# Designing a minibinder against rat TIFA

The site on rat TIFA (TRAF-interacting protein with FHA domain-containing protein A) poses a mixed chemical problem. Leucine, isoleucine and phenylalanine side chains lie among loops bearing positive charges and exposed backbone, so a binder must cover greasy surface while accommodating polar groups. All structures and binding effects here are inferred by computation rather than observed.

Target sequence: MSTFEDADTEETVTCLQMTIYHPGQLQSGIFKSIRFCSKEKFPSIEVVKFGRNSNMCQYTFQDKQVSRVQFALQPFKQFNSSVLSFEIKNMSKKTSLMVDNQELGYLNKMDLPYKCMLRFGEYQFLLQKEDGESVESFETQFILSPRPLLQENNWPTQSPIPEDGVYSSYFTHRSSPAEMDENEL

Starting binder, a helical design of 71 residues: SPFDFFRDQFKGAETDEEKVFMLRYLIELVSDSPIAAAFREMIKEGESYDEVFSLLIEALKEQEKREAASQ

Computed backbone of the complex, before any changes:
């Protein structure tokens, strides 16, 4: 007679769901190497790198605007934690990585929130982490969005800072009007 | 072309869930709401995913032609 059992003997794993958008996603082939919807499993020691170079990255984008390694997700387990966490690190000298409102320069890093928006160049990723019981492995899943993920017209800026002097650097009406460069290709 | 991308994703799908994901993604690109609703109904009624995919691609090609002609 089996006294123990448990409905559920299989451990769930942490899943990083990444919903992605790029305005050229359908015409430029940039996501040719990405499989959407399916889940891919990794051991928790694996660093997941994103970039243009298929020898250096687990996920590649066919896009010359992307650095050879653009950013990395490093899994880790905090002391005494029962869940797997991730650190995100910008690996690109060419572009900053925005994580929500926080800007990461080259080699800067932060702990990945449970839900956050990543942006670099024209790429938009909505990352959502769903914890699992195991800390030995995790999964990734890519979802392709048919529409831009950022639809807010403007982000509230905290109190304006006088442009002039004492505090510089704040503007209520805009920071740079002439943003359109013909160099964008 | 985007149609090559869609074909590669659909051909590579290993599960019905992956196929349905791509079909639903393509339906979101259909501009004509009655046509999109018809495709959703075909999936719900259990039509062959390969057949629905082929019809969706043709509908999107026609849509692209009409939009290019109006631009």
């Amino acid at each position: 007679m089996s006294t123990f059992e448990d409905a559920d003997t299989e451990e769930t794993v942490t899943c990083l769901q990444m919903t992605i958008y790029h305005p050229g996603q359908l015409q430029s082939g940039i996501f040719k190497s990405i499989r959407f919807c399916s889940k891919e499993k990794f051991p928790s020691i694996e660093v997941v790198k994103f970039g243009r170079n298929s020898n250096m990255c687990q996920y590649t984008f066919q896009d010359k605007q992307v650095s050879r390694v653009q950013f990395a997700l490093q899994p880790f387990k905090q002391f005494n934690s029962s869940v797997l966490s991730f650190e995100i690190k910008n690996m690109s000298k060419k572009t900053s990585l925005m994580v929500d409102n926080q800007e990461l320069g080259y080699l800067n890093k932060m702990d990945l929130p449970y839900k956050c928006m990543l942006r670099f160049g024209e790429y938009q990723f909505l990352l959502q982490k769903e914890d699992g019981e195991s800390v030995e492995s995790f999964e990734t899943q890519f979802i392709l969005s048919p529409r831009p993920l950022l639809q807010e017209n403007n982000w509230p800026t905290q109190s304006p800072i006088p442009e002039d002097g004492v505090y510089s650097s704040y503007f209520t009406h805009r920071s740079s009007p002439a943003e359109m460069d013909e160099n964008e290709l | 072309s985007p149609f090559d991308f869609f074909r590669d994703q659909f051909k590579g799908a290993e599960t019905d869930e992956e196929k349905v994901f791509m079909l639903r993604y393509l339906i979101e690109l259909v501009s004509d709401s009655p046509i999109a609703a018809a495709f959703r109904e075909m999936i719900k009624e259990g039509e062959s995913y390969d057949e629905v995919f082929s019809l969706l691609i043709e509908a999107l090609k026609e849509q692209e032609k009409r939009e290019a002609a109006s631009q």

The binder's first two helices face the site. Mutations, chosen by a script, are always in the binder, and each variant is compared with the baseline, the best design so far.

## R7E+D8E+Y49F

Versus the baseline, R7E+D8E+Y49F is predicted to be the weaker binder. Positions 7 in helix 1 and 49 in helix 4 have no lasting contact with the target before or after. D8 only grazes target R35, and E8 loses that touch. The contacts do little to explain the decline.

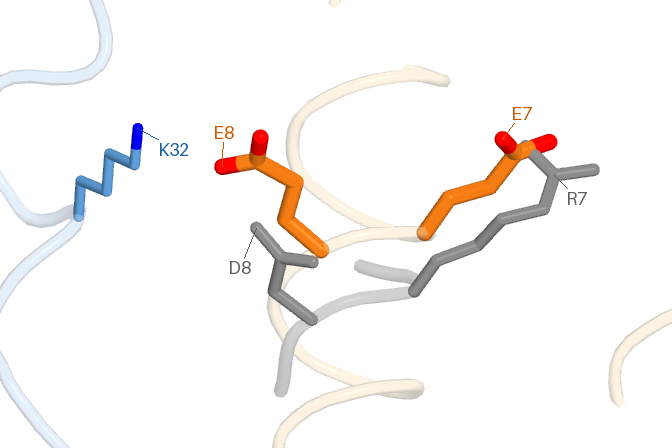
D8E and R7E near target K32, with old side chains gray, new ones orange and target residues blue. These views use one predicted model apiece and draw its polar contacts as dashes; the text goes by what most predictions agree on, which may be fewer bonds.

## E17S+E18V

The E17S+E18V variant is expected to bind far less tightly than the baseline. Both helix 2 glutamates rest against target C37, and E18 also packs against and hydrogen-bonds to target S38. The variant has no reliable placement. Shorter side chains may fail to reach this loop, and valine cannot supply the hydrogen bond.

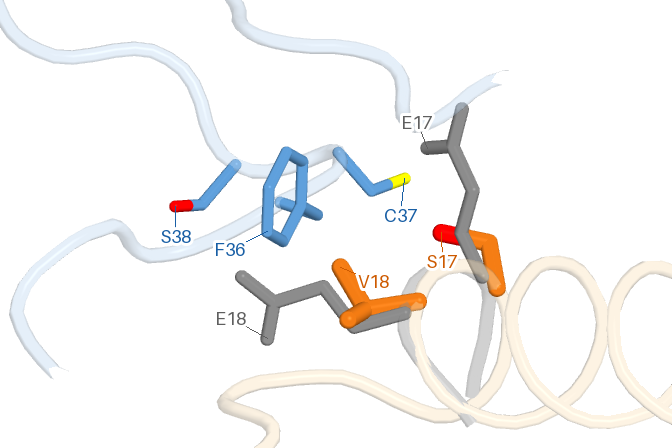
E18V and E17S laid onto the earlier pose, beside target F36, C37 and S38.

## S1N+E18D

For this binder, S1N+E18D severely hinders predicted binding. The terminal S1 only brushes target L26, whereas E18 engages target C37 and S38. No convincing complex emerges. Aspartate keeps the charge but is a methylene shorter, which suggests that reach matters at 18, though S1N may contribute.

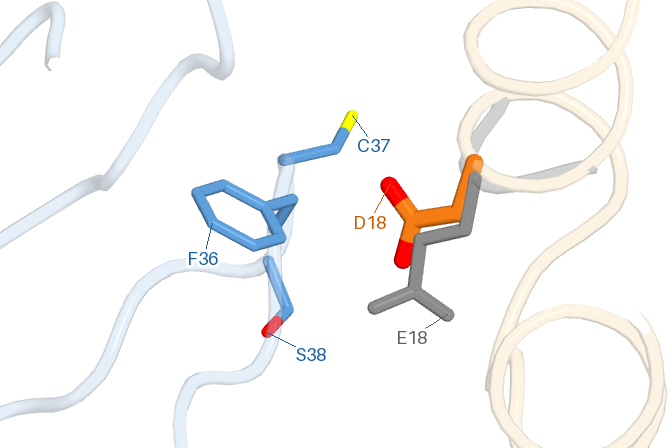
E18D laid onto the earlier pose, beside target F36, C37 and S38.

## F5Y+E17S+Y25R

Predicted affinity with F5Y+E17S+Y25R falls far below the baseline, and the binding mode becomes uncertain. Binder F5, in helix 1, lies against target F31, F36 and L144, and Y25, in helix 2, covers target L26, L144 and P146. Adding a hydroxyl and a charge to these nonpolar contacts could be costly, as could shortening E17 beside target C37.

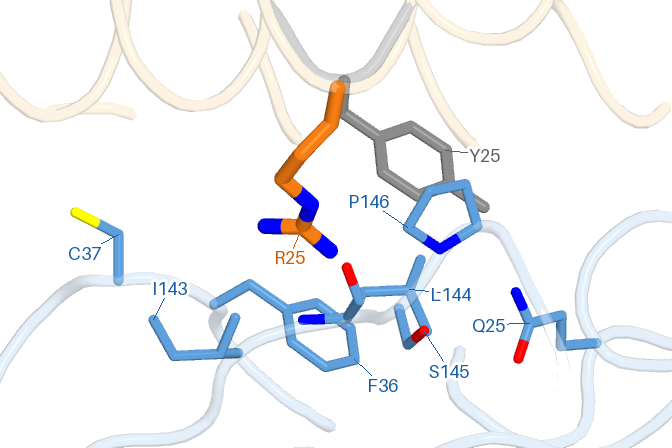
Y25R laid onto the earlier pose, among target Q25, F36, C37 and I143 through P146.

## Y25F

With Y25F, the design is predicted to bind more avidly. Removing the hydroxyl gives up a hydrogen bond to target Q25, while the ring stays against target L26, L144 and P146. That bond may not repay the cost of taking the hydroxyl out of water. Y25F enters the baseline.

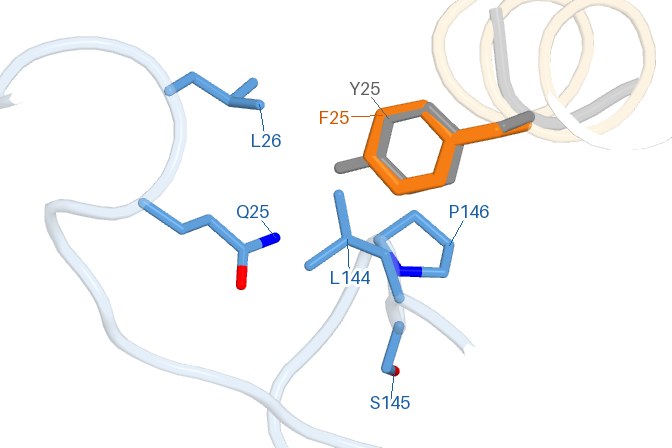
Y25F with target Q25, L26, L144, S145 and P146.

## A13H+F21V+L29A

Against the baseline, A13H+F21V+L29A is modelled as a much weaker binder. Binder F21, in helix 2, spans target F36, C37, I143 and L144, while A13 merely skims target R35, and L29 target L26 and P146. The variant finds no dependable pose. Shrinking the central ring to valine is a plausible cause, but it is not isolated.

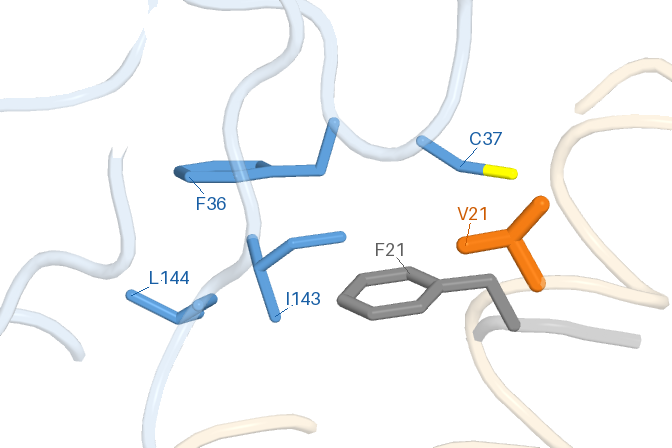
F21V laid onto the earlier pose, facing target F36, C37, I143 and L144.

## F6L+F25Y

The F6L+F25Y variant should, by prediction, bind much less tightly, and its position on the target is unresolved. Since F25Y restores the original tyrosine, this is the starting design with only F6L added. That design docks with F6 against target L26, so leucine probably replaces this helix 1 ring poorly.

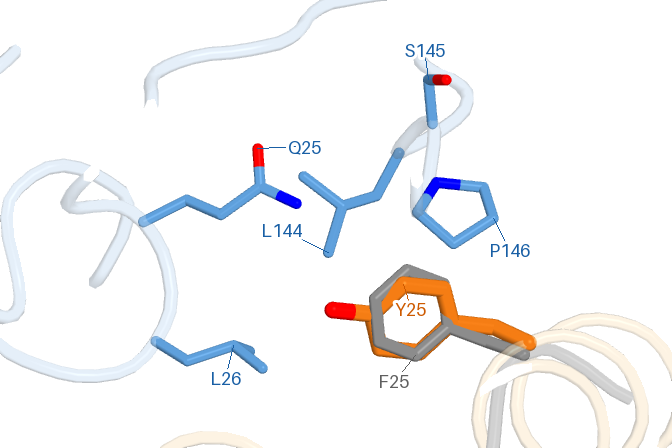
F25Y with target Q25, L26, L144, S145 and P146.

## F5L+Q9I+E18L

In the model, F5L+Q9I+E18L greatly hinders binding, leaving no trustworthy pose. In the baseline, F5 meets target L26 and L144, the Q9 side chain hydrogen-bonds to the backbone of target I34, and E18 bonds to target S38. Aliphatic side chains can make neither bond, so greater hydrophobicity may be a poor trade along this loop.

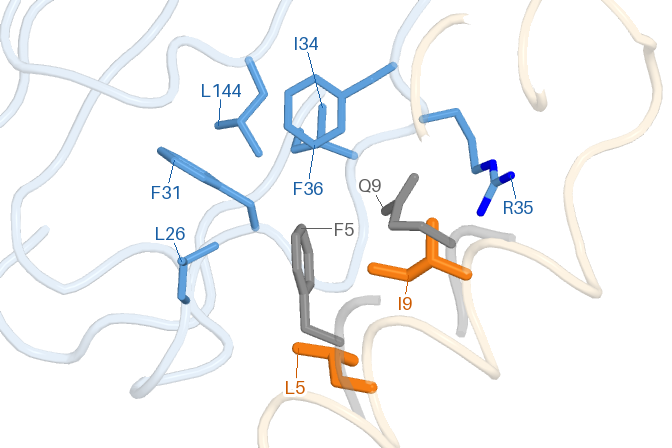
Q9I and F5L laid onto the earlier pose, near target L26, F31, I34, R35, F36 and L144.

## Q9N+M22W

Computed affinity with Q9N+M22W improves on the baseline. The shorter N9 loses its hydrogen bonds to the target backbone and only grazes target I34 and F36. In helix 2, however, M22 has no stable contact, whereas W22 lies against target F36 and L144. Binder E14 also gains a salt bridge to target R35. Added burial by the indole may outweigh the lost bonds, though neither mutation is tested alone. Both carry forward.

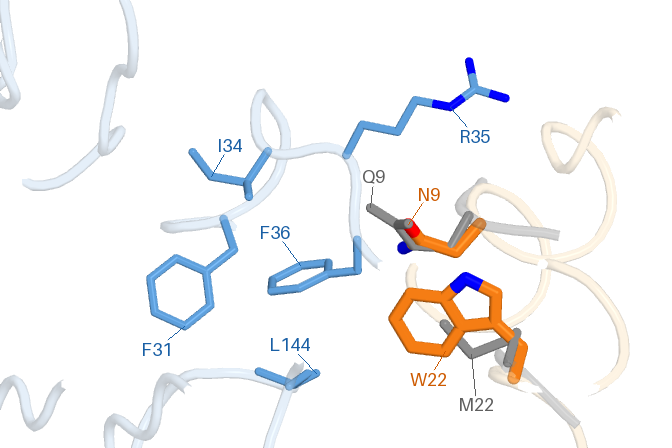
Q9N and M22W with target F31, I34, R35, F36 and L144.

## F5L+E14Q

With F5L+E14Q, the design is expected to bind less avidly. L5 still reaches target L26 but loses L144. In the loop after helix 1, Q14 stays against target R35 but lacks the charge for a salt bridge. Either loss could account for the result.

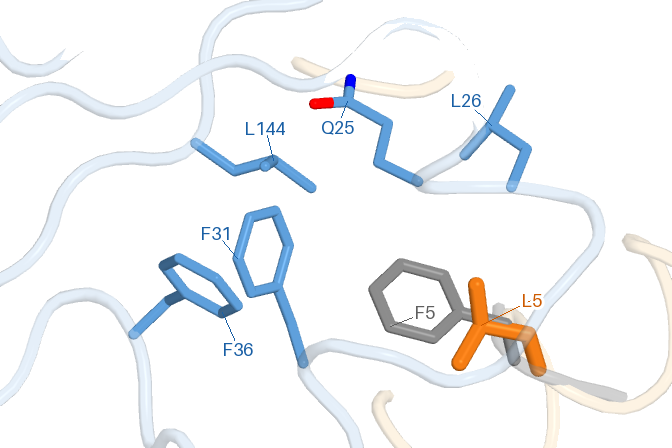
F5L with target Q25, L26, F31, F36 and L144.

## E18Q

Versus the baseline, E18Q is predicted to be the weaker binder. In this baseline E18 forms a salt bridge with target R35, and the neutral amide keeps only the contact with target C37. Binder E14 also slips off target R35 and binder F21 off target F36, while binder F25 gains target S145. The charge appears useful in this arrangement.

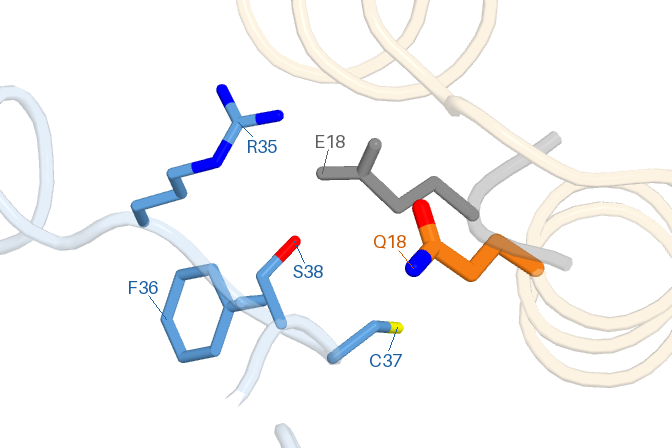
E18Q beside target R35, F36, C37 and S38.

## E18Q+R24N+E47A

The E18Q+R24N+E47A variant is expected to bind less tightly than the baseline. Binder positions 24 and 47 stay clear of the target throughout. The pose shifts, and the contact changes repeat those of E18Q alone, so the missing salt bridge to target R35 is again a likely cause.

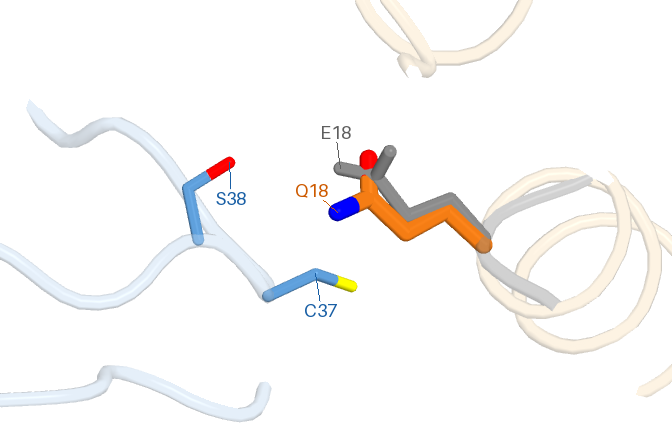
E18Q beside target C37 and S38, with the old binder laid onto the new pose.

## A13L+E18Q+F21M

For this binder, A13L+E18Q+F21M helps predicted binding. The pose shifts, and loop position 13, previously free, joins Q18 against target C37 and S38. M21 keeps target C37 and I143 but gives up F36 and L144. Binder F5 trades target L26 for F31 and F36, and binder N9 hydrogen-bonds to the target F36 backbone.

Both salt bridges to target R35, from binder positions 14 and 18, disappear. Since E18Q alone is unfavorable, the other mutations presumably compensate, perhaps as leucine adds coverage and flexible methionine lets the helices resettle. All three join the baseline.

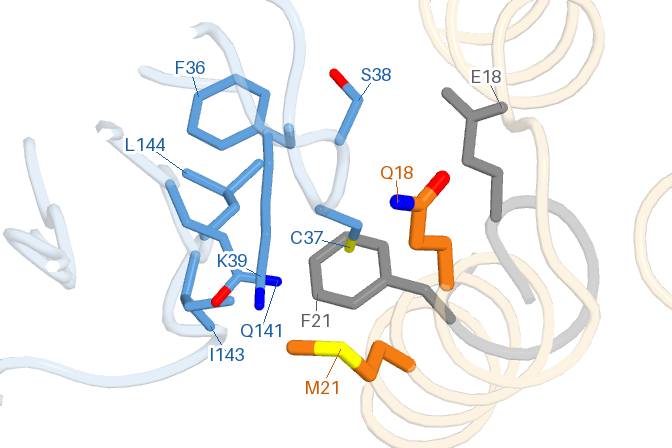
F21M and E18Q with target F36 through K39, Q141, I143 and L144.

## F25L+E28T

Predicted affinity with F25L+E28T drops steeply, and no credible pose remains. Binder F25 lies along target L144, S145 and P146, while E28, a turn further along helix 2, touches target P146 and pairs with R147. Leucine offers less flat surface and threonine has no charge, so this end of the interface may lose its hold.

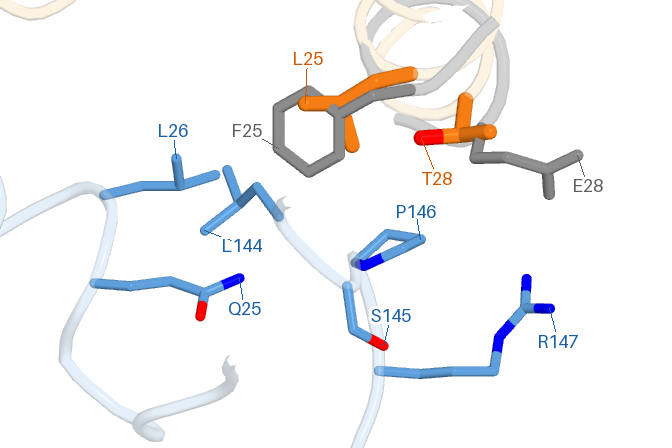
F25L and E28T with target Q25, L26 and L144 through R147.

## E67R

With E67R, the design is predicted to bind about as before. Neither side chain at this helix 4 position engages the target, which fits the indifference to charge reversal. The baseline keeps E67.

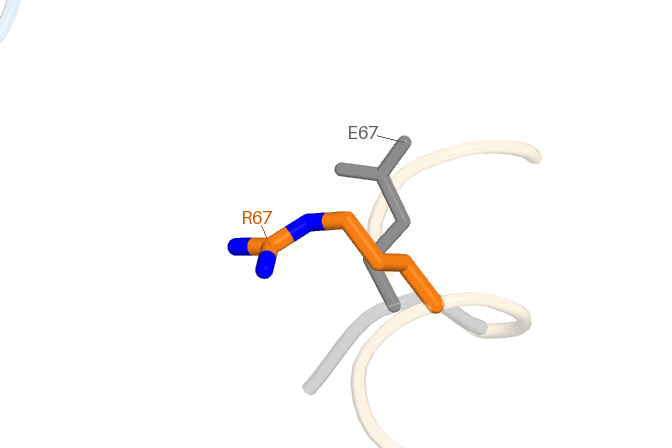
E67R, with no target residue close enough to be drawn.

## F6L+F25V+E28P

Against the baseline, F6L+F25V+E28P is computed to be a far weaker binder. L6 scarcely reaches target L26, V25 retains only target L144, and P28 touches target P146 without the salt bridge to R147. Proline may also distort helix 2. Binder L13 loses target S38, and new contacts, including binder M21 with target Q141, apparently fail to compensate.

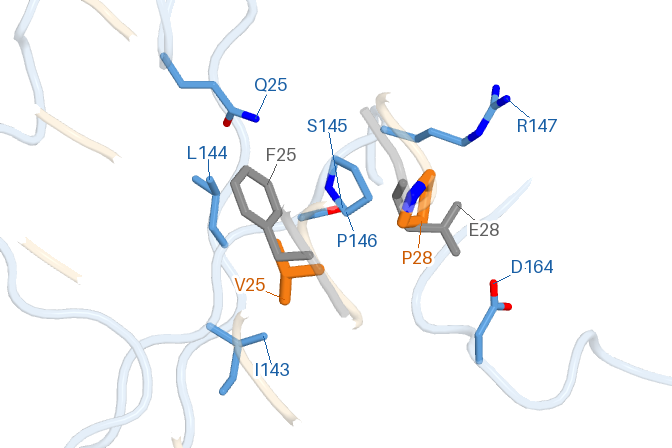
F25V and E28P with target Q25, I143 through R147 and D164.

## N9Q+F25Y+E45S

The N9Q+F25Y+E45S variant is expected to bind about as well as the baseline. Q9 adds hydrogen bonds with target I34 and R35, Y25 covers the same target residues as F25, and position 45 in helix 3 stays out of contact. Binder L13, however, leaves target C37 and S38. Gains and losses may cancel, and the baseline is unchanged.

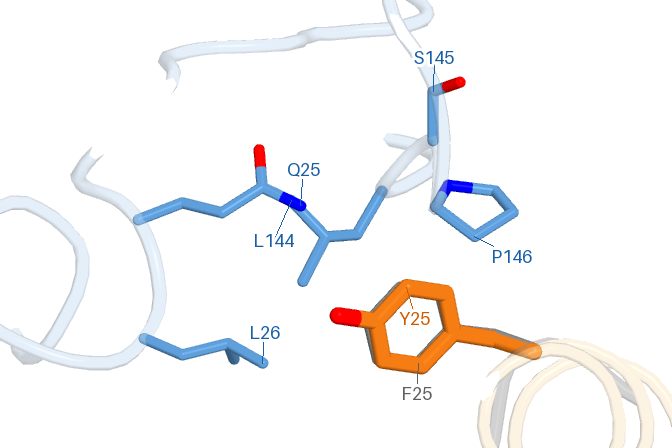
F25Y with target Q25, L26, L144, S145 and P146.

## N9M+Q18W

In the model, N9M+Q18W strongly hinders binding. M9 loses the hydrogen bond to the target F36 backbone. The binder adopts a different pose, with W18 away from target C37 and S38 and against target T19, I143, S145 and P156. The indole may be too bulky for the original arrangement.

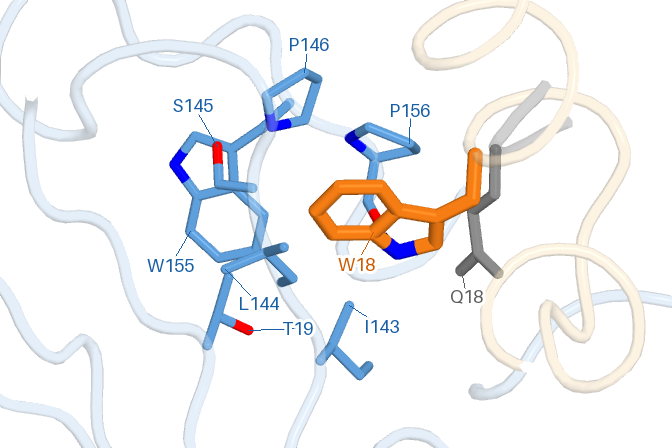
Q18W with target T19, I143 through P146, W155 and P156, the old binder laid onto the new pose.

## What the target wants

The best design carries Q9N+A13L+E18Q+F21M+M22W+Y25F. Its modelled interface is confident, and it is predicted to bind far better than the start.

Final sequence: SPFDFFRDNFKGLETDEQKVMWLRFLIELVSDSPIAAAFREMIKEGESYDEVFSLLIEALKEQEKREAASQ

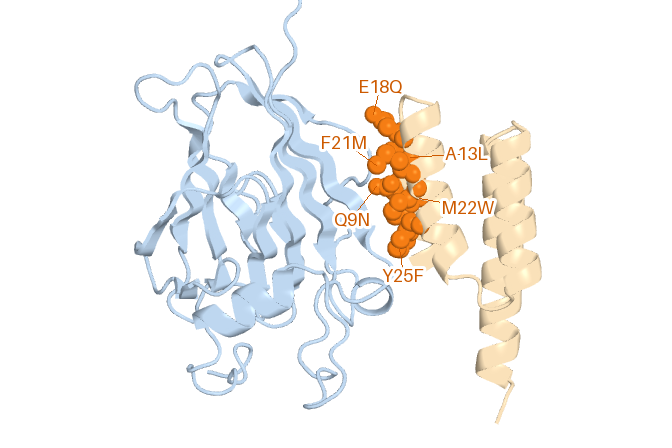
The final complex, with the target pale blue, the binder pale orange and side chains that differ from the start as orange spheres.

The predictions favor an aromatic core: binder F5 and W22 against target F36 and L144, F6 against target L26, and F25 along target L144 to P146. Phenylalanine beats tyrosine at 25 when tested alone, although tyrosine is tolerated in combination. Binder M21 supplies a long nonpolar side chain for target C37 and I143.

Around that core, they favor an asparagine or glutamine at binder position 9, facing the target's loop backbone, and E28 opposite target R147. Position 18 suits a long polar residue: glutamate where it pairs with target R35, or glutamine alongside L13 and M21, with L13 sharing target C37 and S38.

The predictions disfavor smaller aliphatic residues at 5, 6 and 25, valine at 21, nonpolar residues at 9, and short or hydrophobic ones at 18. Most of these warnings come from combined mutations, so they describe trends rather than individual effects. Mutations away from the interface show no predicted benefit.